Researcher: The target is a Lactobacillus HTH-type transcriptional regulator Rgg C-terminal domain-containing protein: MYWERDLSSIDELLDKLKQFGQHRLLNLLTKLLIVNVKDGLDCPMAQQCRQELCQRLLAVDKWTDNNNLLILFAYGVFILDSKHLDYFAKQLFERYQRIDGMPIKKVEILAIIAVNYLANDLHKGRGSHSGEAVDFLYSLPAHPHFLLYKLLAKYYKAVALENVEQQKKISRMLAEFGYRDLIVAFSTAP

The starting design is a 63-residue minibinder: MSESEEVESELIEKLFWDLKKAVPFSSGYYGRKILGKNEKLQKILDKAEEIRDILEEIDKEKQ

Co-folded model of the target and the binder:
């Protein structure tokens, strides 16, 4: 099976990595994934992850150029406190005001961060000033790969403008195409 | 970049993109919503827990 072959590739990489020393970024990523998807944001491991992620992002000048830190940030959005989250997000969106010619995989990492930033805002009822994240998502290339990202930004704006009819229209359309769990997860805290 | 850092970065990217394939993207909240409904996601999480346990054991041996 295709997926089972991918897991075997991970095992091969992990075997190589065992020969080397500290693996602190990978360890933090696995903890972030477990916290986000399984254990929940209020567990003791989530508190540990929050402290470590914040420290690592503060310690690296131009951290936004480091793809590994970008990946960690994508999953750290829901864990960071609001002040640090907004500080790091502002650095990110100021750094990437122009994305023309960038590799599509990197653009997608940034888009995932932006969507998670908007979702976190909705989940915590922050009354956010997330215009930079919306603007970033609207600036994504007119490529089929990015359609869903732009639709989620449009949904966020409908919520921000208290346009209930538009919210329902977008929600219903996404649900009809099998994205019901996605739009519910995007808009409401678990 | 050292060989260790290159291998670690490759594994970070592999895990990230494999997870994105299993869950269309978005947040871990979406993953929690579908965790019991998606075998790929469950297998990725099992692998992540295995990786964490292995890395933490390595760190204990280096202390």
């Amino acid at each position: 099976m295709y997926w089972e072959r991918d897991l075997s590739s991970i095992d091969e990489l992990l075997d190589k990595l065992k020969q080397f020393g500290q693996h602190r970024l990978l360890n933090l990523l696995t903890k972030l994934l477990i916290v986000n998807v399984k254990d929940g944001l209020d567990c003791p491991m989530a508190q540990q992850c929050r402290q470590e992620l914040c420290q690592r992002l503060l310690a690296v000048d131009k951290w936004t150029d480091n793809n590994n830190l970008l990946i960690l940030f994508a999953y750290g959005v829901f864990i960071l406190d609001s002040k640090h989250l907004d500080y790091f997000a502002k650095q990110l969106f100021e750094r990437y005001q122009r994305i023309d010619g960038m590799p599509i995989k990197k653009v997608e990492i940034l888009a995932i961060i932006a969507v998670n930033y908007l979702a976190n805002d909705l989940h915590k009822g922050r009354g956010s000033h997330s215009g930079e994240a919306v603007d970033f998502l609207y600036s994504l290339p007119a490529h089929p790969h990015f359609l869903l990202y732009k639709l989620l930004a449009k949904y966020y704006k409908a919520v921000a403008l208290e346009n209930v009819e538009q919210q329902k229209k977008i929600s219903r359309m996404l649900a009809e195409f099998g994205y019901r769990d996605l739009i519910v997860a995007f808009s409401t805290a678990p | 970049m050292s060989e260790s850092e290159e291998v670690e970065s490759e594994l970070i990217e592999k895990l990230f993109w494999d997870l994105k394939k299993a869950v269309p993207f978005s947040s871990g909240y979406y993953g929690r919503k579908i965790l019991g409904k998606n075998e790929k996601l469950q297998k990725i999480l099992d692998k992540a827990e295995e990786i964490r346990d292995i890395l933490e054991e390595i760190d204990k041996e280096k202390q």

What does the site look like?

Modeller: It is mostly helical. Binder helix 1 lies against target residues including L13, L26 and I71. The following loop and helix 2 reach target L148, V37 and D181, while helix 3 runs past target W3, T30 and K38. All structures and binding effects here are computed, not measured.

Researcher: The first round is L19->N with E49->R. Does that help or harm binding?

Modeller: It harms predicted binding. Binder N19 trades leucine's packing against target Y75 for a hydrogen bond and touches target L33. Binder R49 still meets target I34, but replaces a salt bridge to target K38 with a nearby like charge, a plausible cost. The starting design remains the baseline, the best so far, on which each round builds.

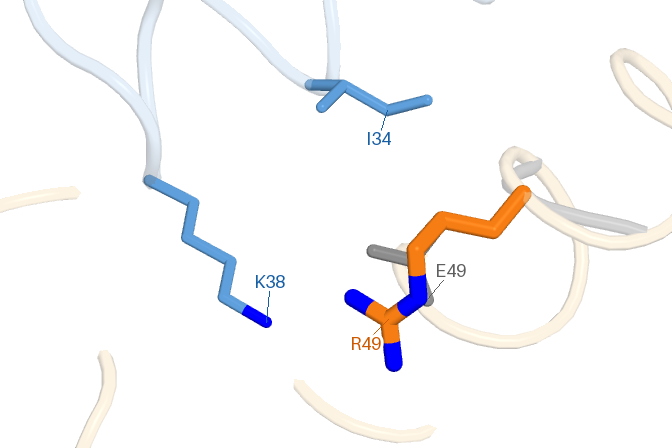
E49->R near target I34 and K38, with the old side chain gray, the new one orange and target residues blue. Dashes in these pictures mark polar contacts in a single prediction; some don't hold up in repeat predictions, and the text doesn't count them.

Researcher: Suppose someone swaps in E10->F and R52->V. Is that an upgrade?

Modeller: No, a predicted downgrade. Binder F10 touches target L13 just as glutamate does, gaining no new partner. The shorter binder V52 keeps target K31 but exchanges I34 for T30. These contacts don't single out either mutation.

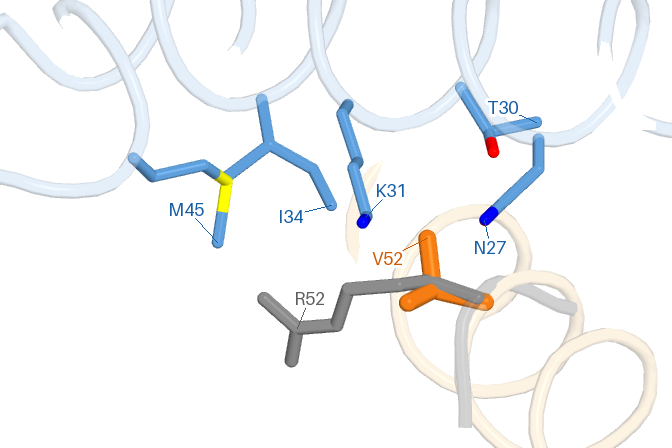
R52->V with target N27, T30, K31, I34 and M45.

Researcher: Is binding impaired by G28->S with K37->N?

Modeller: Yes, it is modelled as impaired. In the binder's loop, S28 rests against target N36, which glycine only grazes. Binder N37, however, loses lysine's salt bridge to target D181, which may outweigh that gain.

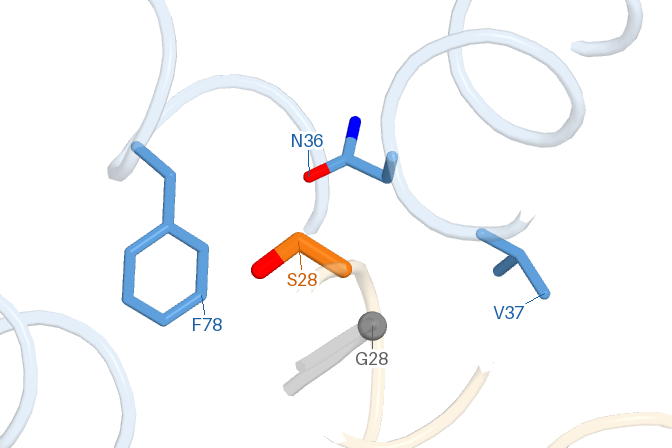
G28->S with target N36, V37 and F78.

Researcher: Does the variant with I12->A and K37->F outperform the baseline?

Modeller: No, it is predicted to underperform. Binder I12 nestles among target L25, L26, L29, N68 and I71, whereas alanine reaches only L25, probably leaving a hydrophobic hollow unfilled. Binder F37 also gives up the salt bridge to target D181.

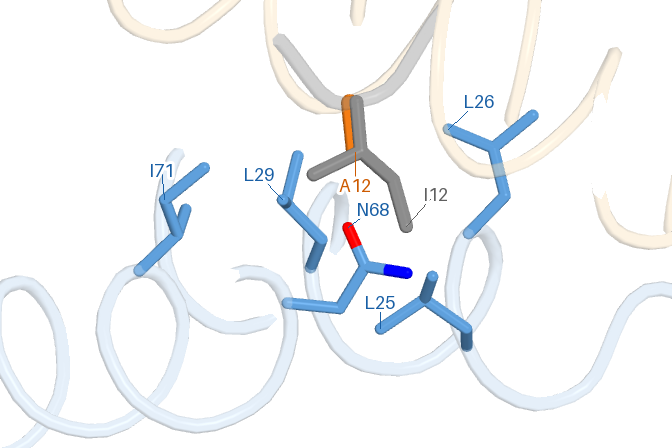
I12->A with target L25, L26, L29, N68 and I71.

Researcher: Could S27->F with R52->N boost affinity?

Modeller: No, predicted binding stays about level, so neither is kept. Binder S27 touches only target F78, while phenylalanine adds V115, N116, L182, A185 and F186. Binder N52 largely withdraws from target K31 and I34, so a gain and a loss may cancel.

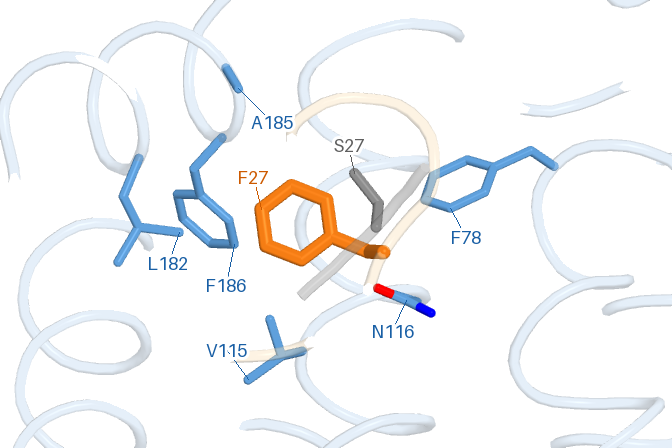
S27->F with target F78, V115, N116, L182, A185 and F186.

Researcher: Would ordering L19->V with G31->P give me a better binder?

Modeller: No, the prediction is a roughly equivalent one. Binder position 19 stays nonpolar and shifts from target Y75 to L33, while P31 in binder helix 2 firms up a glancing contact with target V37. The pair seems tolerated, but the baseline stays.

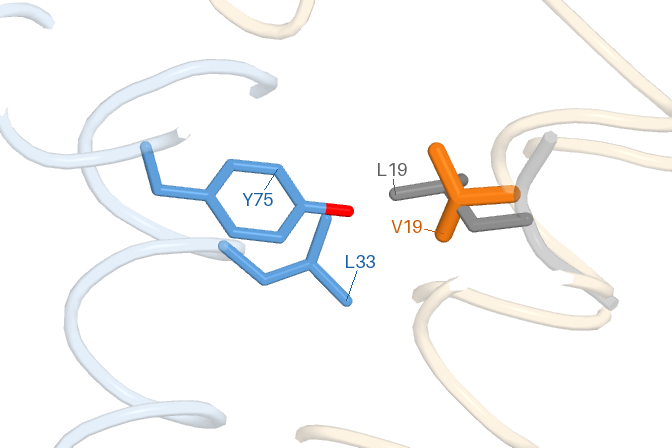
L19->V with target L33 and Y75.

Researcher: Tell me plainly whether E8->R with L11->I helps or harms.

Modeller: It harms predicted binding severely. In binder helix 1, E8 hydrogen-bonds to the backbone of target L25 and L26. Arginine merely touches L25, and its side chain cannot accept hydrogen bonds as a carboxylate does, a likely cause. Binder I11 also loses target I10 and L14, so the blame may be shared.

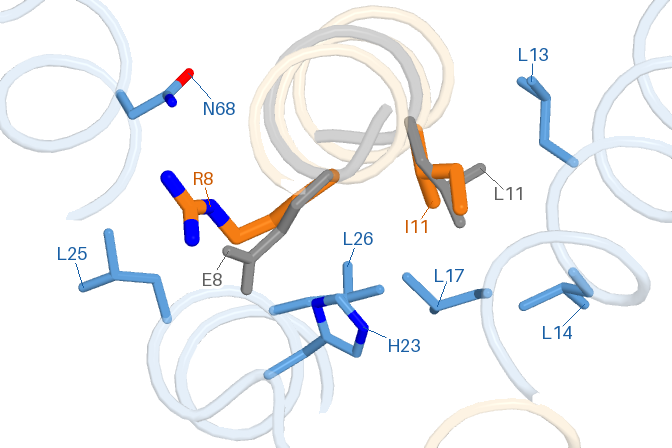
L11->I and E8->R with target L13, L14, L17, H23, L25, L26 and N68.

Researcher: Would swapping in S4->A and L35->Y be an upgrade?

Modeller: Yes, a predicted upgrade, and both enter the baseline. Binder A4 keeps serine's contact with target F20, and alanine generally suits helices better. In binder helix 2, L35 only skims target V37, whereas the larger tyrosine lies against V37 and K38. Binder S27 also gains a hydrogen bond to target N116. Either mutation could be responsible.

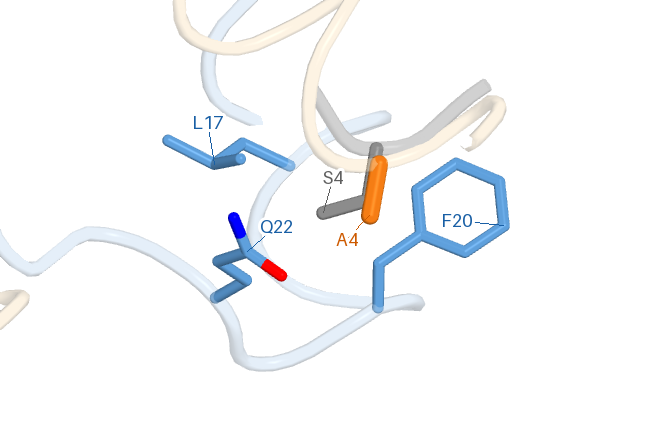
S4->A with target L17, F20 and Q22.

Researcher: Do K14->Q and Y35->N impair binding?

Modeller: Yes, the predicted impairment is large. Binder K14 lies along target I10 and L13 and forms a salt bridge with D6, while binder Y35 covers target V37 and K38. Neither replacement holds a steady contact, so the binder probably loosens at both patches.

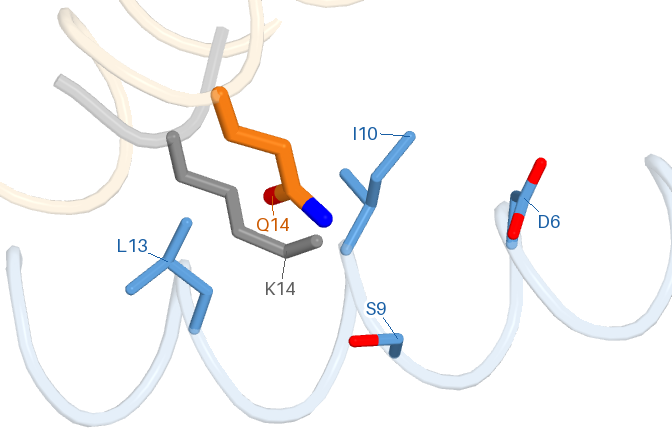
K14->Q with target D6, S9, I10 and L13.

Researcher: Is it fair to say G28->N with K33->D outperforms the baseline?

Modeller: No, it underperforms in the predictions. In this baseline, binder G28 makes a backbone hydrogen bond to target N36, which N28 loses. Binder K33 rests against target D181 and V184, but aspartate makes no lasting contact, perhaps because it is short and repelled by D181.

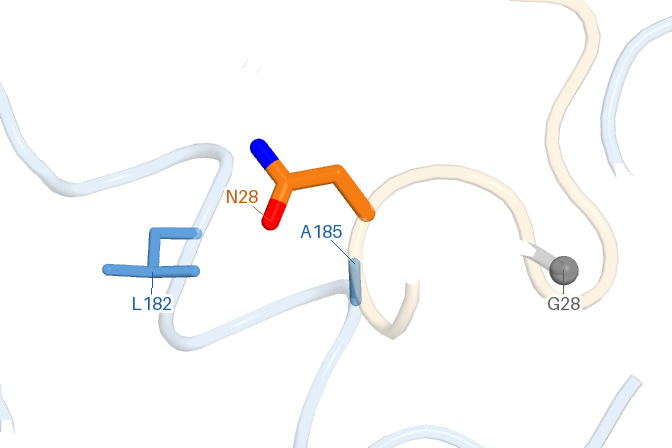
G28->N with target L182 and A185, the old binder laid onto the new pose.

Researcher: Could S27->N with K33->F strengthen binding?

Modeller: No, it is expected to stay about level, and the baseline stands. Binder N27 loses serine's contact with target Y75 and hydrogen bond to N116. Binder F33 keeps target D181 and V184 and adds A185, suggesting that reach matters more than positive charge there.

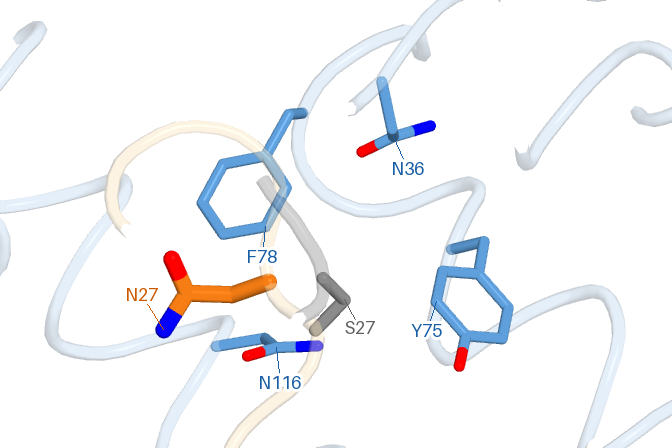
S27->N with target N36, Y75, F78 and N116.

Researcher: If I order L11->F with L55->H, do I get a better binder?

Modeller: No, a worse one is predicted. Binder F11 adds target L17 to leucine's partners, and binder H55 adds a hydrogen bond to the backbone of target H23. Elsewhere, binder V7 loses target L17, and binder E56 its salt bridge to target K31. The rings may displace their neighbors.

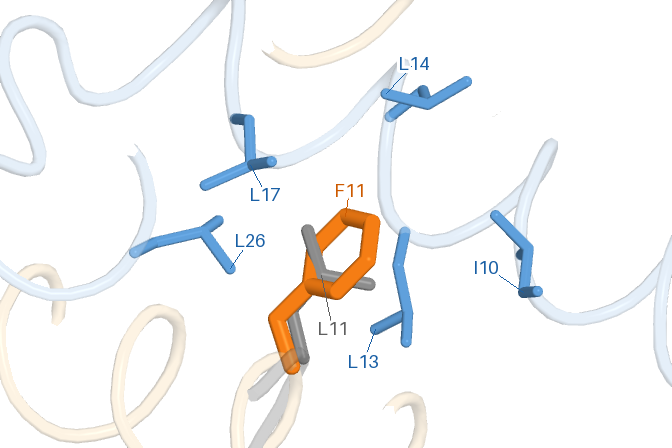
L11->F with target I10, L13, L14, L17 and L26.

Researcher: Does R32->E with E49->G help or harm?

Modeller: It harms computed binding. Binder R32 hydrogen-bonds to the backbone of target N36 and leans on V37 and L41, while glutamate scarcely reaches V37. Binder G49 loses the salt bridge to target K38 and may also make helix 3 less stable.

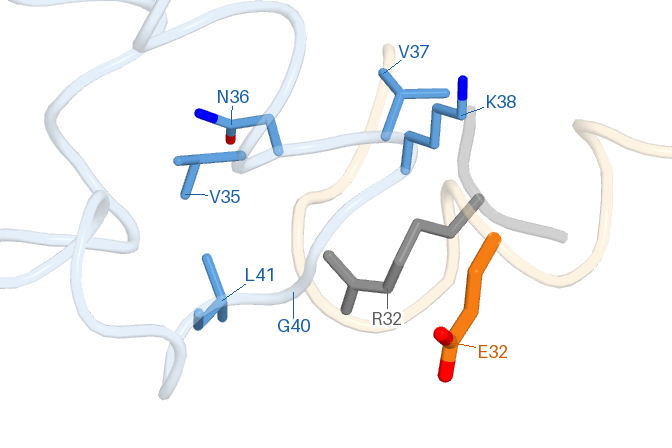
R32->E with target V35, N36, V37, K38, G40 and L41.

Researcher: Suppose the round brings A22->P and L55->F. Is that an upgrade?

Modeller: No, a large predicted downgrade. Binder position 22 has no steady target contact before or after, but proline may distort helix 1. Binder F55 keeps target H23 and L26, loses N27, and gains L14, L17 and K18. Those contacts alone don't explain the drop.

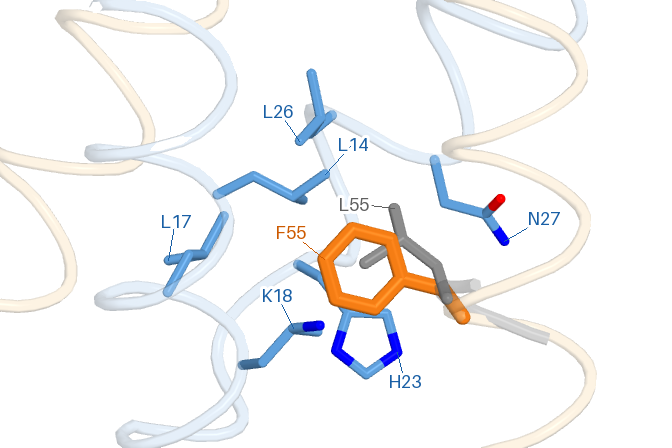
L55->F with target L14, L17, K18, H23, L26 and N27.

Researcher: Is binding impaired by E10->L with A48->G?

Modeller: Yes, the prediction has it impaired. Binder position 10 still touches target L13, and binder position 48 only brushes target T30 and I34 either way. The contacts offer little explanation, though glycine may weaken helix 3.

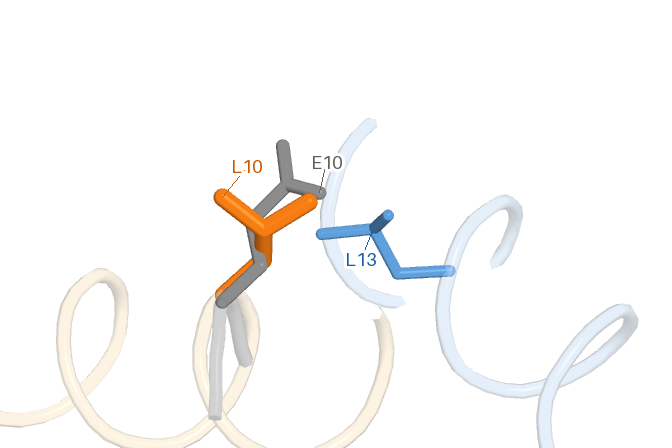
E10->L with target L13.

Researcher: Does the variant with L11->V and D18->A outperform the baseline?

Modeller: Yes, it is predicted to outperform it, and both mutations are kept. Binder V11 retains target I10, L13 and L26 and trades L14 for L17. Binder D18 touches target W3 but sits near the like-charged target D6, whereas alanine settles against D6 and L7. Relief of that repulsion is a plausible reason, though neither mutation appears alone.

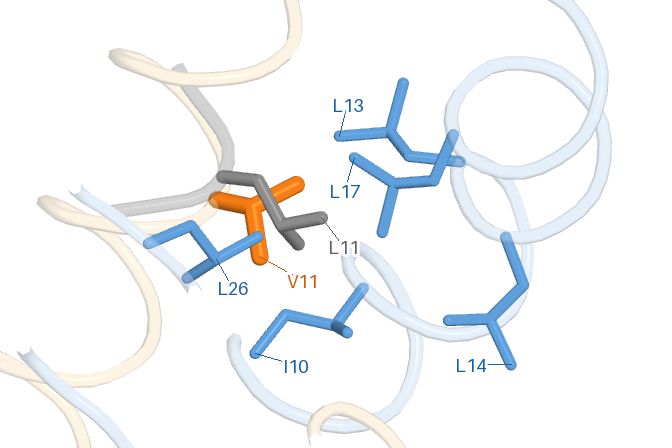
L11->V with target I10, L13, L14, L17 and L26.

Researcher: Which design comes out best overall?

Modeller: The one carrying S4->A, L11->V, D18->A and L35->Y. It is predicted to bind far better than the start, with a confidently modelled interface: MSEAEEVESEVIEKLFWALKKAVPFSSGYYGRKIYGKNEKLQKILDKAEEIRDILEEIDKEKQ

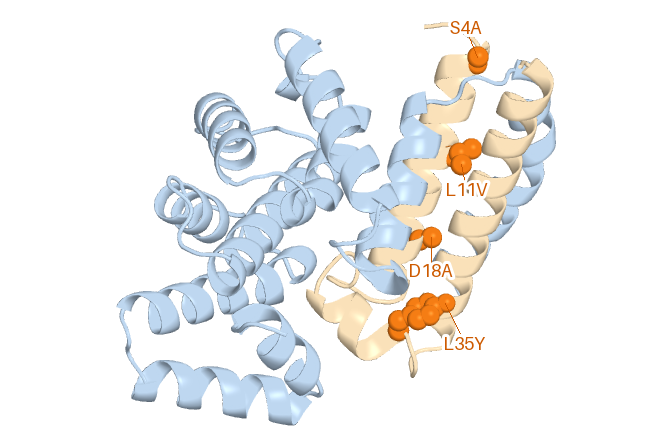
The final complex, target pale blue and binder pale orange, with side chains that differ from the start as orange spheres.

Researcher: So what does this target want from a binder?

Modeller: The predictions favor a snug nonpolar face on binder helix 1: V11 against target I10, L13, L17 and L26, I12 filling the patch around target L29 and I71, and a small, uncharged residue at 18 beside target D6. Binder F16, W17 and F25 supply aromatic packing around target Y75, I109 and L148, though no round varies them. Binder A4 by target F20 and an aromatic Y35 over target V37 and K38 are favored together.

Around that core, the favored polar contacts are binder E8 to the target backbone at L25 and L26, binder R32 to the backbone of target N36, and salt bridges from binder K37 to target D181 and binder E49 to target K38. Long side chains suit binder 14 and 33. Binder K14 ends up packing without its salt bridge, so its reach may be what counts.

Predicted binding falls in variants that reverse the charge at binder 8, 32, 33 or 49, shrink I12, replace G28, make E10 hydrophobic, put rings at 11 or 55, or introduce proline at 22 or glycine in helix 3. Because the mutations come in pairs, each of these preferences is an inference, and extra contacts alone do not assure a better prediction.